Student: The target is a contact-dependent growth inhibition system immunity protein from Priestia, possibly just one domain of it.
Target sequence: MLEEKMWLLIEEFEELSEFLGGYFHQDMEPLEEVWAEIVENANRKNTTLLLNDIDRFLNSNLSHIEKEEFIKENCDLYFPAINTTPLEWLIQMQIEFKKLLPSLKD
Starting binder, a minibinder: SPPPSVRVRFRENGNFITIAILVENVSEEEAEEIKEELGEILEEIKEEIVEELEEEGYKVYGRLTVDPDGRLFRLHIRYKP

Predicted complex (target, then binder):
């Protein structure tokens, strides 16, 4: 993917790119601890904004390859090691956030 | 031909700080030099921000990403009390 396109996508999906880069870096704790921290920081507003970006990203006109490149380039997870693809992983994250949302405060 | 340019985004959102830099209209040789120099500058900026936040009592996590072609730089900082 061209850098100029990535630059535009990072802005268009800024909640998603911030989530990926901020939580999933090479010095991150084990994933269970990362998820616990995500839940600790979550509120209804920030989770709704993230879910909106995920939904728009998944339903965008980007190709499958472009979607996977965006996820891989914005986080340090090595997806083969956790037996999933970037896109399948993001769909699972969407499911988890949708489950979490009803319990979050306004 | 368009001249060399640099675009910068800075964002502070809750406990996230993000800096993104796009370098445009440079040759491959220029991009290689900029990659080395700007990468060092951003690493120093990351260390300064991390030190300041740690002195205020936060746990801090920082990630510097430099695209292989040396044109897109991203610094993500997250902190917690």
């Amino acid at each position: 993917m061209l850098e100029e396109k990535m630059w535009l996508l990072i802005e268009e999906f800024e909640e998603l790119s911030e989530f990926l880069g901020g939580y999933f870096h090479q010095d991150m704790e084990p994933l269970e601890e990362v998820w616990a921290e995500i839940v600790e920081n979550a509120n209804r507003k920030n989770t709704t904004l993230l879910l909106n970006d995920i939904d728009r990203f998944l339903n965008s006109n980007l190709s499958h390859i472009e979607k996977e490149e965006f996820i891989k380039e914005n986080c340090d997870l090595y997806f083969p090691a956790i037996n999933t693809t970037p896109l399948e992983w993001l769909i699972q994250m969407q499911i988890e956030f949708k489950k979490l949302l009803p319990s979050l405060k306004d | 031909s368009p001249p060399p340019s640099v675009r910068v985004r800075f964002r502070e959102n809750g406990n996230f700080i993000t800096i993104a830099i796009l370098v445009e209209n440079v040759s491959e040789e220029e991009a290689e030099e900029i990659k080395e120099e700007l990468g060092e500058i951003l690493e120093e900026i990351k260390e300064e921000i991390v030190e300041e936040l740690e002195e205020e009592g936060y746990k801090v996590y920082g990630r510097l990403t430099v695209d292989p072609d040396g044109r897109l730089f991203r610094l993500h900082i997250r902190y917690k009390p």
Tutor: Structures and binding changes alike are computed by a prediction model; none of them was measured in the lab.

Student: The first round makes two edits together, p.Tyr61Trp on strand 3 and p.Asp67Ser in a loop. What do the old residues touch?
Tutor: The binder's Tyr61 packs against the target's His25. Its Asp67 lies against the target's Glu3, with Glu73 also near, so negative charges face each other. The pair is predicted to bind about as well as the start, so neither edit is kept. Trp61 still covers His25 and reaches the target's Glu37, while Ser67 stays on Glu3 without the charge. However, the binder's Arg71 loses its contact with Glu3, which may offset any gain.

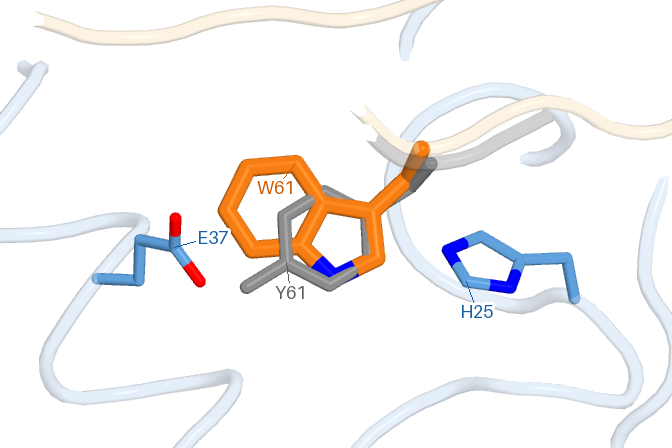
Close-up of p.Tyr61Trp with the target's His25 and Glu37; the old side chain is gray, the new one orange and the target's residues blue. Each close-up shows one of several predicted models, with close polar atoms joined by dashes; the discussion ignores those that don't recur across predictions.

Student: Next is p.Arg11Phe, on strand 1. What would be given up?
Tutor: Arg11 packs on the target's Glu14 and forms a salt bridge with it. Phe keeps bulk but has no charge. The edit is computed to be strongly unfavorable, and Arg11 stays. The model finds no placement for Phe11 that it trusts, so there are no new contacts to read. A likely reason is that an uncharged ring cannot pair with an acidic residue.

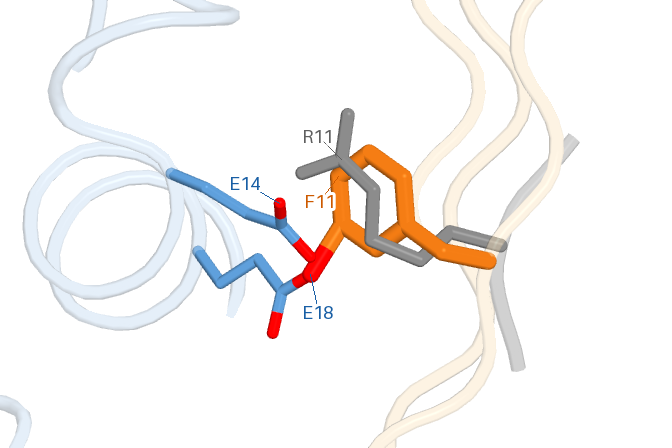
Close-up of p.Arg11Phe with the target's Glu14 and Glu18.

Student: What about p.Arg78Gln, on strand 4? Gln is still polar.
Tutor: Arg78 does several jobs. It hydrogen-bonds to the backbone of the target's Gly22, packs on Gly22 and Tyr23, and forms a salt bridge with Glu37. With Gln there, the binder comes out behind in the prediction, so the edit is dropped. Gln78 makes only faint contact with that patch. The binder's Asn13 gains a hydrogen bond to the target's Glu15, but Arg63 loses its packing on Asp76. Losing the positive charge beside Glu37 probably matters.

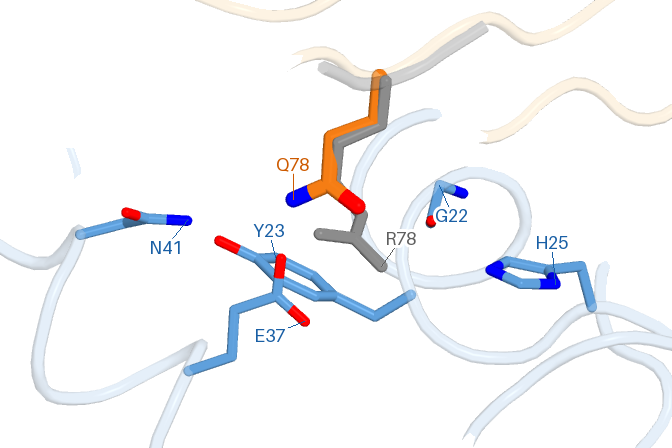
Close-up of p.Arg78Gln with the target's Gly22, Tyr23, His25, Glu37 and Asn41.

Student: If positive charge helps there, would p.Leu72Arg help elsewhere on strand 4?
Tutor: Leu72 sits among the target's Glu3, Met6 and Trp7, a mostly greasy spot with one acid at its edge. The Arg version is expected to be a far weaker binder, and Leu72 remains. Again the model has no trustworthy position for the new side chain. My inference is that a charged group is a poor substitute for a nonpolar one beside Met6 and Trp7, even with Glu3 close by.

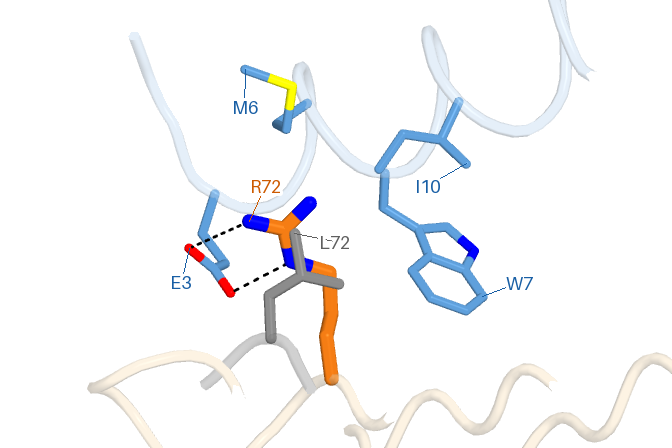
Close-up of p.Leu72Arg with the target's Glu3, Met6, Trp7 and Ile10.

Student: The following round goes the other way, with p.Arg74Ile. What is Arg74 doing?
Tutor: It packs on the target's Ile10 and hydrogen-bonds to Asn74 and to the backbone of Glu73. The edit removes both hydrogen bonds, yet it is predicted to bind better. Ile74 is carried forward.

Student: How can that be, with two hydrogen bonds gone?
Tutor: Ile74 still packs on Ile10, nonpolar against nonpolar, which may suit the spot better than a charged side chain. Elsewhere, the binder's Arg63 now hydrogen-bonds to the backbone of the target's Glu73 and Asn74, and its Arg7 forms a salt bridge with Glu4. Those shifts may contribute too.

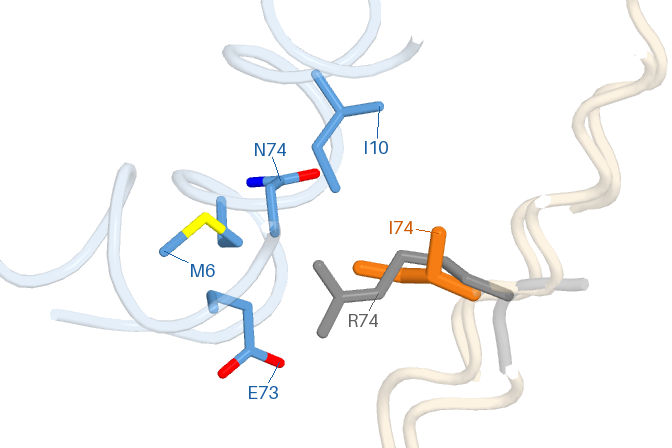
Close-up of p.Arg74Ile with the target's Met6, Ile10, Glu73 and Asn74.

Student: Now p.Glu28Pro, on helix 1 of the binder. Is Glu28 at the interface?
Tutor: No, it has no steady contact with the target. The swap is computed to be neutral, and Glu28 stays. Pro28 touches nothing on the target either, which fits the lack of change. Proline can disturb a helix, but no cost shows up in this prediction.

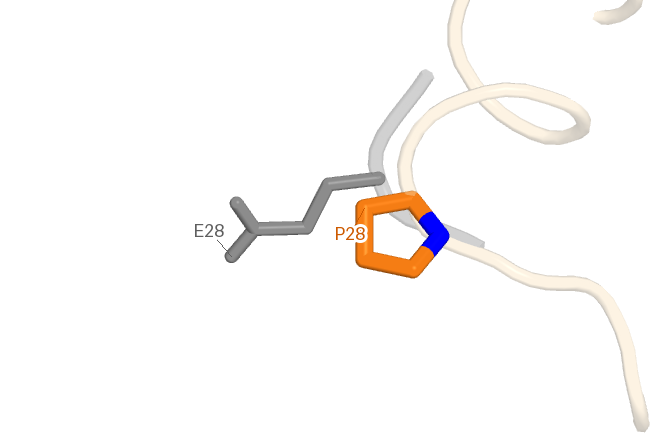
Close-up of p.Glu28Pro, where no target residue is close enough to be drawn.

Student: Then p.Ala20Val, on strand 2. That adds only a little bulk.
Tutor: In the best design so far, Ala20 makes only light contact with the target's Trp7. Val is expected to be a stronger binder at this position, and it joins Ile74 in the best design. Val20 packs on both Trp7 and Ile10. The larger nonpolar side chain probably covers more of that greasy surface.

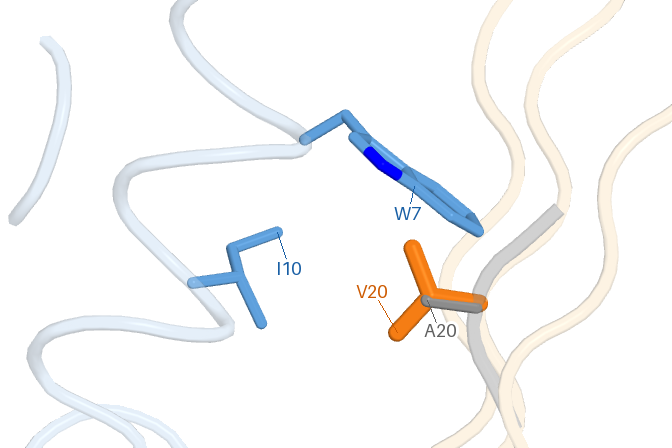
Close-up of p.Ala20Val with the target's Trp7 and Ile10.

Student: The next round pairs p.Asp67Gly with p.Arg78Ile. Asp67 faces like charge, so could removing it pay for losing Arg78?
Tutor: Asp67 still lies against Glu3 with Glu73 near, and Arg78 still holds Gly22, Tyr23 and Glu37. Together the edits come out far behind in the prediction, and both are dropped. Ile78 keeps its packing on Gly22 and Tyr23 but has no salt bridge to Glu37. Gly67 hardly meets the target. The neighboring loop gains contacts with Glu3, while Leu22, Ile74 and His76 each lose one. The missing charge at 78 is a plausible cause, though the pair cannot separate the two edits.

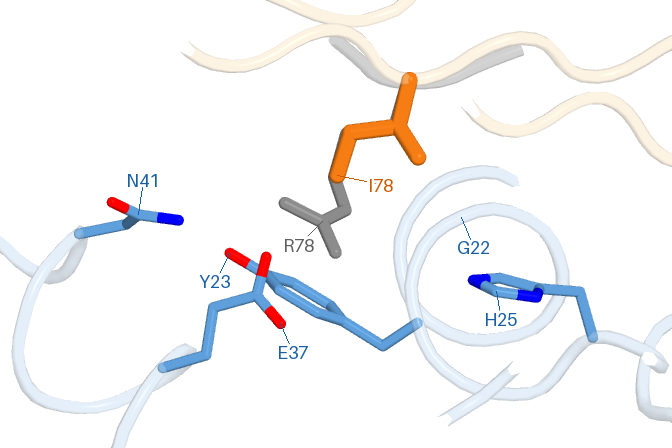
Close-up of p.Arg78Ile with the target's Gly22, Tyr23, His25, Glu37 and Asn41.

Student: What of p.Lys80Ser, further along strand 4?
Tutor: Lys80 packs on the target's Glu37 and forms a salt bridge with it. Even so, the Ser version is predicted to bind about equally well, and Lys80 stays. Ser80 only grazes Glu37, and Asn13 picks up a hydrogen bond to Glu15. Perhaps Arg78, which also pairs with Glu37, makes the second positive charge less necessary.

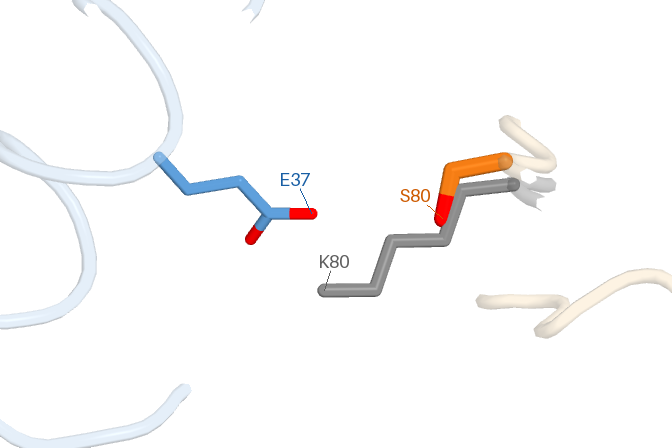
Close-up of p.Lys80Ser with the target's Glu37.

Student: Position 78 returns with p.Arg78Ser, alone this time. Does a small polar residue do?
Tutor: Arg78 has the same contacts as before: Gly22, Tyr23 and the salt bridge to Glu37. Ser is predicted to bind more weakly, so Arg78 is retained. Ser78 keeps a hydrogen bond to the backbone of Gly22 and packs on that residue, but it loses Tyr23 and Glu37. That hydrogen bond alone seems not to be enough without Arg's charge and reach.

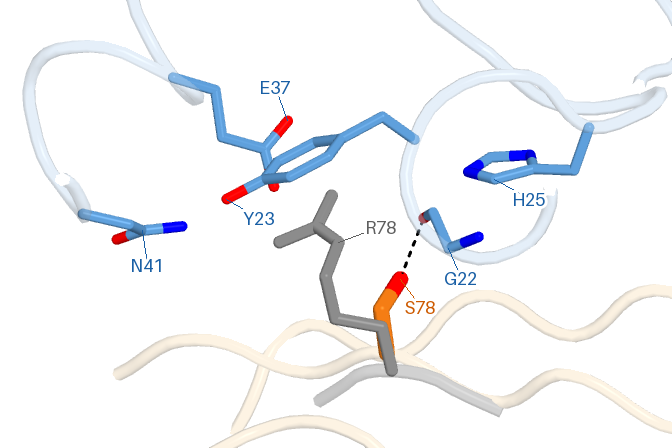
Close-up of p.Arg78Ser with the target's Gly22, Tyr23, His25, Glu37 and Asn41.

Student: And a large aromatic? This round combines p.Arg78Tyr with p.Leu22Glu on strand 2.
Tutor: Leu22 packs on the target's Glu3, Glu4 and Trp7, while Arg78 plays its usual part. The double edit is computed to be highly unfavorable and goes no further. Tyr78 looks busy, packing on Gly22, Tyr23 and Glu37 and hydrogen-bonding to Glu37 and Asn41. Glu22 keeps only Trp7. One likely problem is the new negative charge near Glu3 and Glu4; another is the positive charge lost at 78. Their shares can't be told apart.

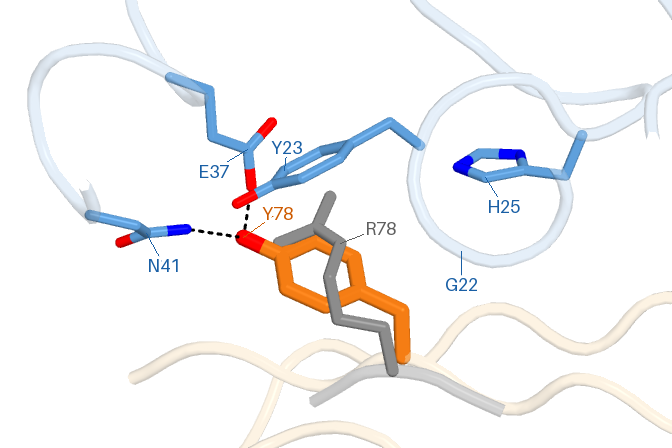
Close-up of p.Arg78Tyr with the target's Gly22, Tyr23, His25, Glu37 and Asn41.

Student: Two strand 3 edits come next, p.Gly62Val and p.Thr65His. Do the old residues matter much?
Tutor: Gly62 just grazes the target's His25, and Thr65 just grazes Glu73. With both edits in place, the binder is predicted to bind more tightly, and both are carried forward. Val62 touches His25 as lightly as Gly did, whereas His65 packs on Glu73 and hydrogen-bonds to it.

Student: So His65 deserves the credit?
Tutor: Its new contacts make it the more visible candidate, since a polar ring can interact well with an acid. But the edits were never tried apart, and contacts elsewhere shift too, some gained and some lost.

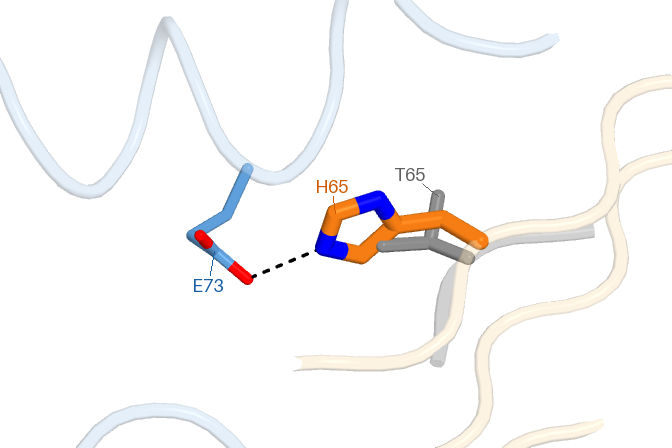
Close-up of p.Thr65His with the target's Glu73.

Student: What does p.Val26Pro do, in a loop of the binder?
Tutor: Val26 has no steady contact with the target. No real change is predicted, and Val26 stays. Pro26 makes no contact either. Arg71 gains a salt bridge with the target's Glu3, and the binder's Glu24 is no longer close to Glu4, but neither shift moves the overall result.

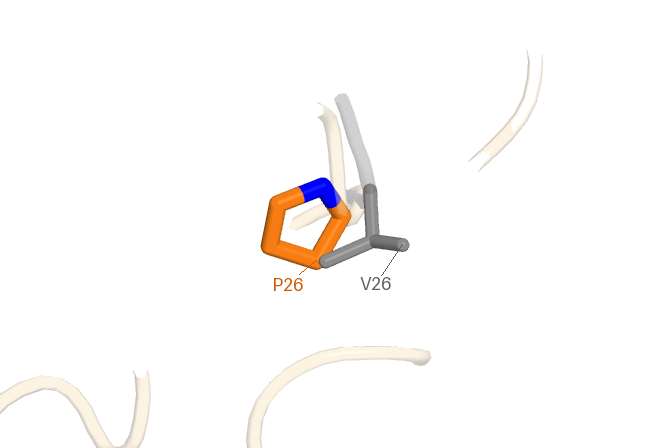
Close-up of p.Val26Pro, where no target residue is close enough to be drawn.

Student: Then p.His76Asn, on strand 4. That seems riskier.
Tutor: His76 packs on the target's Ser17 and Gly21 and hydrogen-bonds to Ser17, both side chain and backbone. Surprisingly, Asn comes out level in the prediction, and His76 is kept. Asn76 holds only Gly21. Phe16 regains packing on Gly22 while Asn13 loses its bond to Glu15. The contacts don't clearly explain why losing Ser17 costs so little.

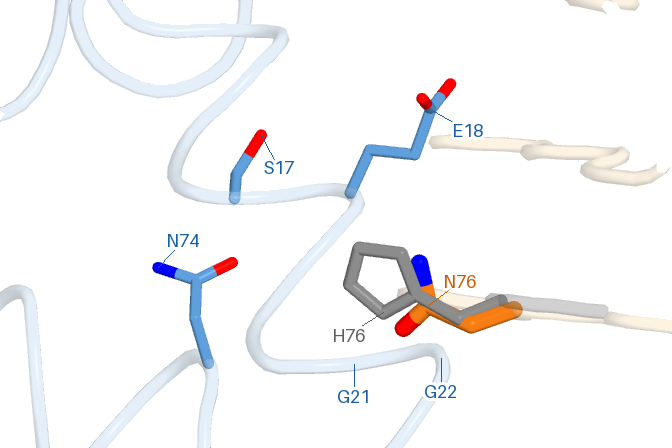
Close-up of p.His76Asn with the target's Ser17, Glu18, Gly21, Gly22 and Asn74.

Student: And p.Ile21Val, next door to Val20?
Tutor: Ile21 only skims the target's Trp7. The edit is computed to be neither favorable nor unfavorable, so Ile21 remains. Val21 skims Trp7 in the same way, as might be expected from two similar nonpolar side chains.

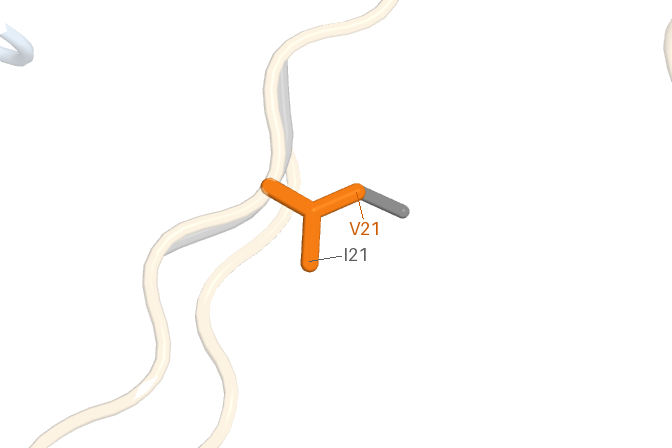
Close-up of p.Ile21Val, where no target residue is close enough to be drawn.

Student: How about p.Glu37Ala? I mean the binder's own Glu37, on helix 1, not the target's.
Tutor: That residue has no steady contact with the target. The Ala version is expected to bind just as well, no better, and Glu37 stays. Ala37 makes no contact either, so the interface has little reason to respond.

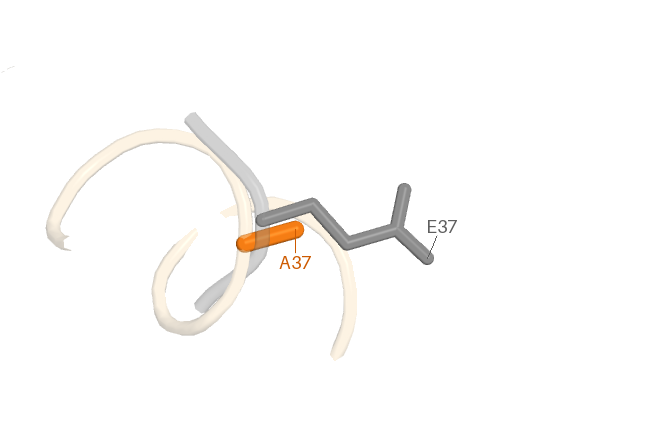
Close-up of the binder's p.Glu37Ala, where no target residue is close enough to be drawn.

Student: Position 74 comes up again with p.Ile74Leu. Does the shape of the nonpolar residue matter?
Tutor: Ile74 packs on the target's Ile10. Leu is predicted to be on a par with it, so Ile74 keeps its place. Leu74 packs on Ile10 and also on Asn74. Both are nonpolar and similar in size, which probably explains the tie.

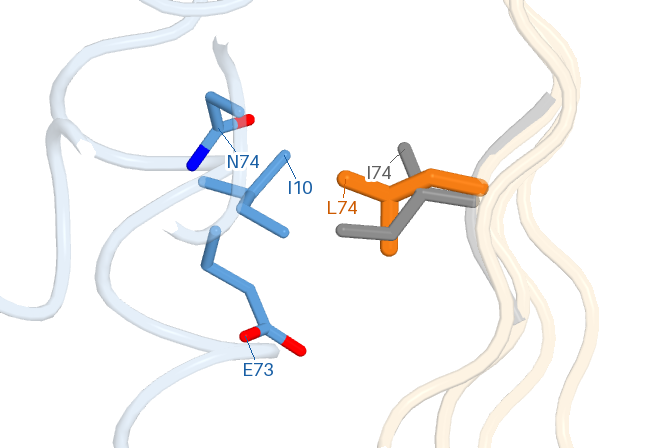
Close-up of p.Ile74Leu with the target's Ile10, Glu73 and Asn74.

Student: Which design is best overall, then?
Tutor: The one carrying p.Arg74Ile, p.Ala20Val, p.Gly62Val and p.Thr65His. It is expected to be a far stronger binder than the start.
Final design: SPPPSVRVRFRENGNFITIVILVENVSEEEAEEIKEELGEILEEIKEEIVEELEEEGYKVYVRLHVDPDGRLFILHIRYKP

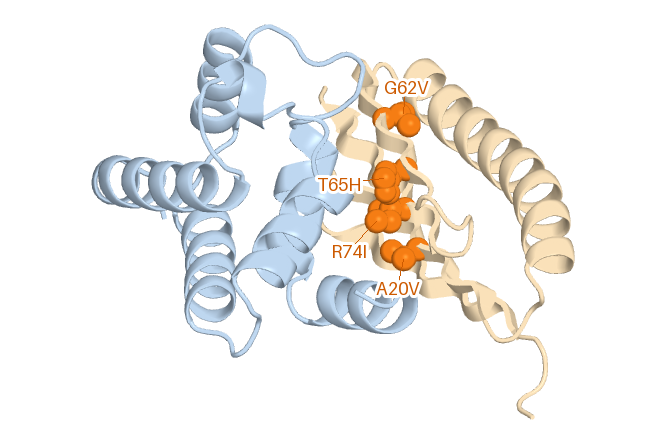
The whole final complex, with the target pale blue, the binder pale orange and the side chains that differ from the start as orange spheres.

Student: So what does this target want from a binder?
Tutor: The predictions favor a greasy center with positive charge along one side. At 20, 72 and 74, use nonpolar side chains against the target's Met6, Trp7 and Ile10: Val beats Ala at 20, Leu far outdoes Arg at 72, and Ile or Leu serves at 74. Keep Arg at 11, facing Glu14, and at 78, facing Glu37. All four replacements at 78 fall behind, two of them alone and two alongside other edits. His at 65 looks useful beside Glu73, though it arrived together with Val62.

Student: And what should be avoided?
Tutor: Uncharged residues at 11 and 78, and charge at 72. Acid at 22, near Glu3 and Glu4, is suspect, but it was tried only alongside an edit at 78. Asp67 also faces like charge, yet removing it never showed a clear benefit, and both attempts were paired. Positions 21, 26, 28, 37, 76 and 80 each tolerated the single swap tried, so they offer freedom more than gain. Arg7, Arg9 and Arg63 make many predicted contacts but were never edited, so their importance remains untested.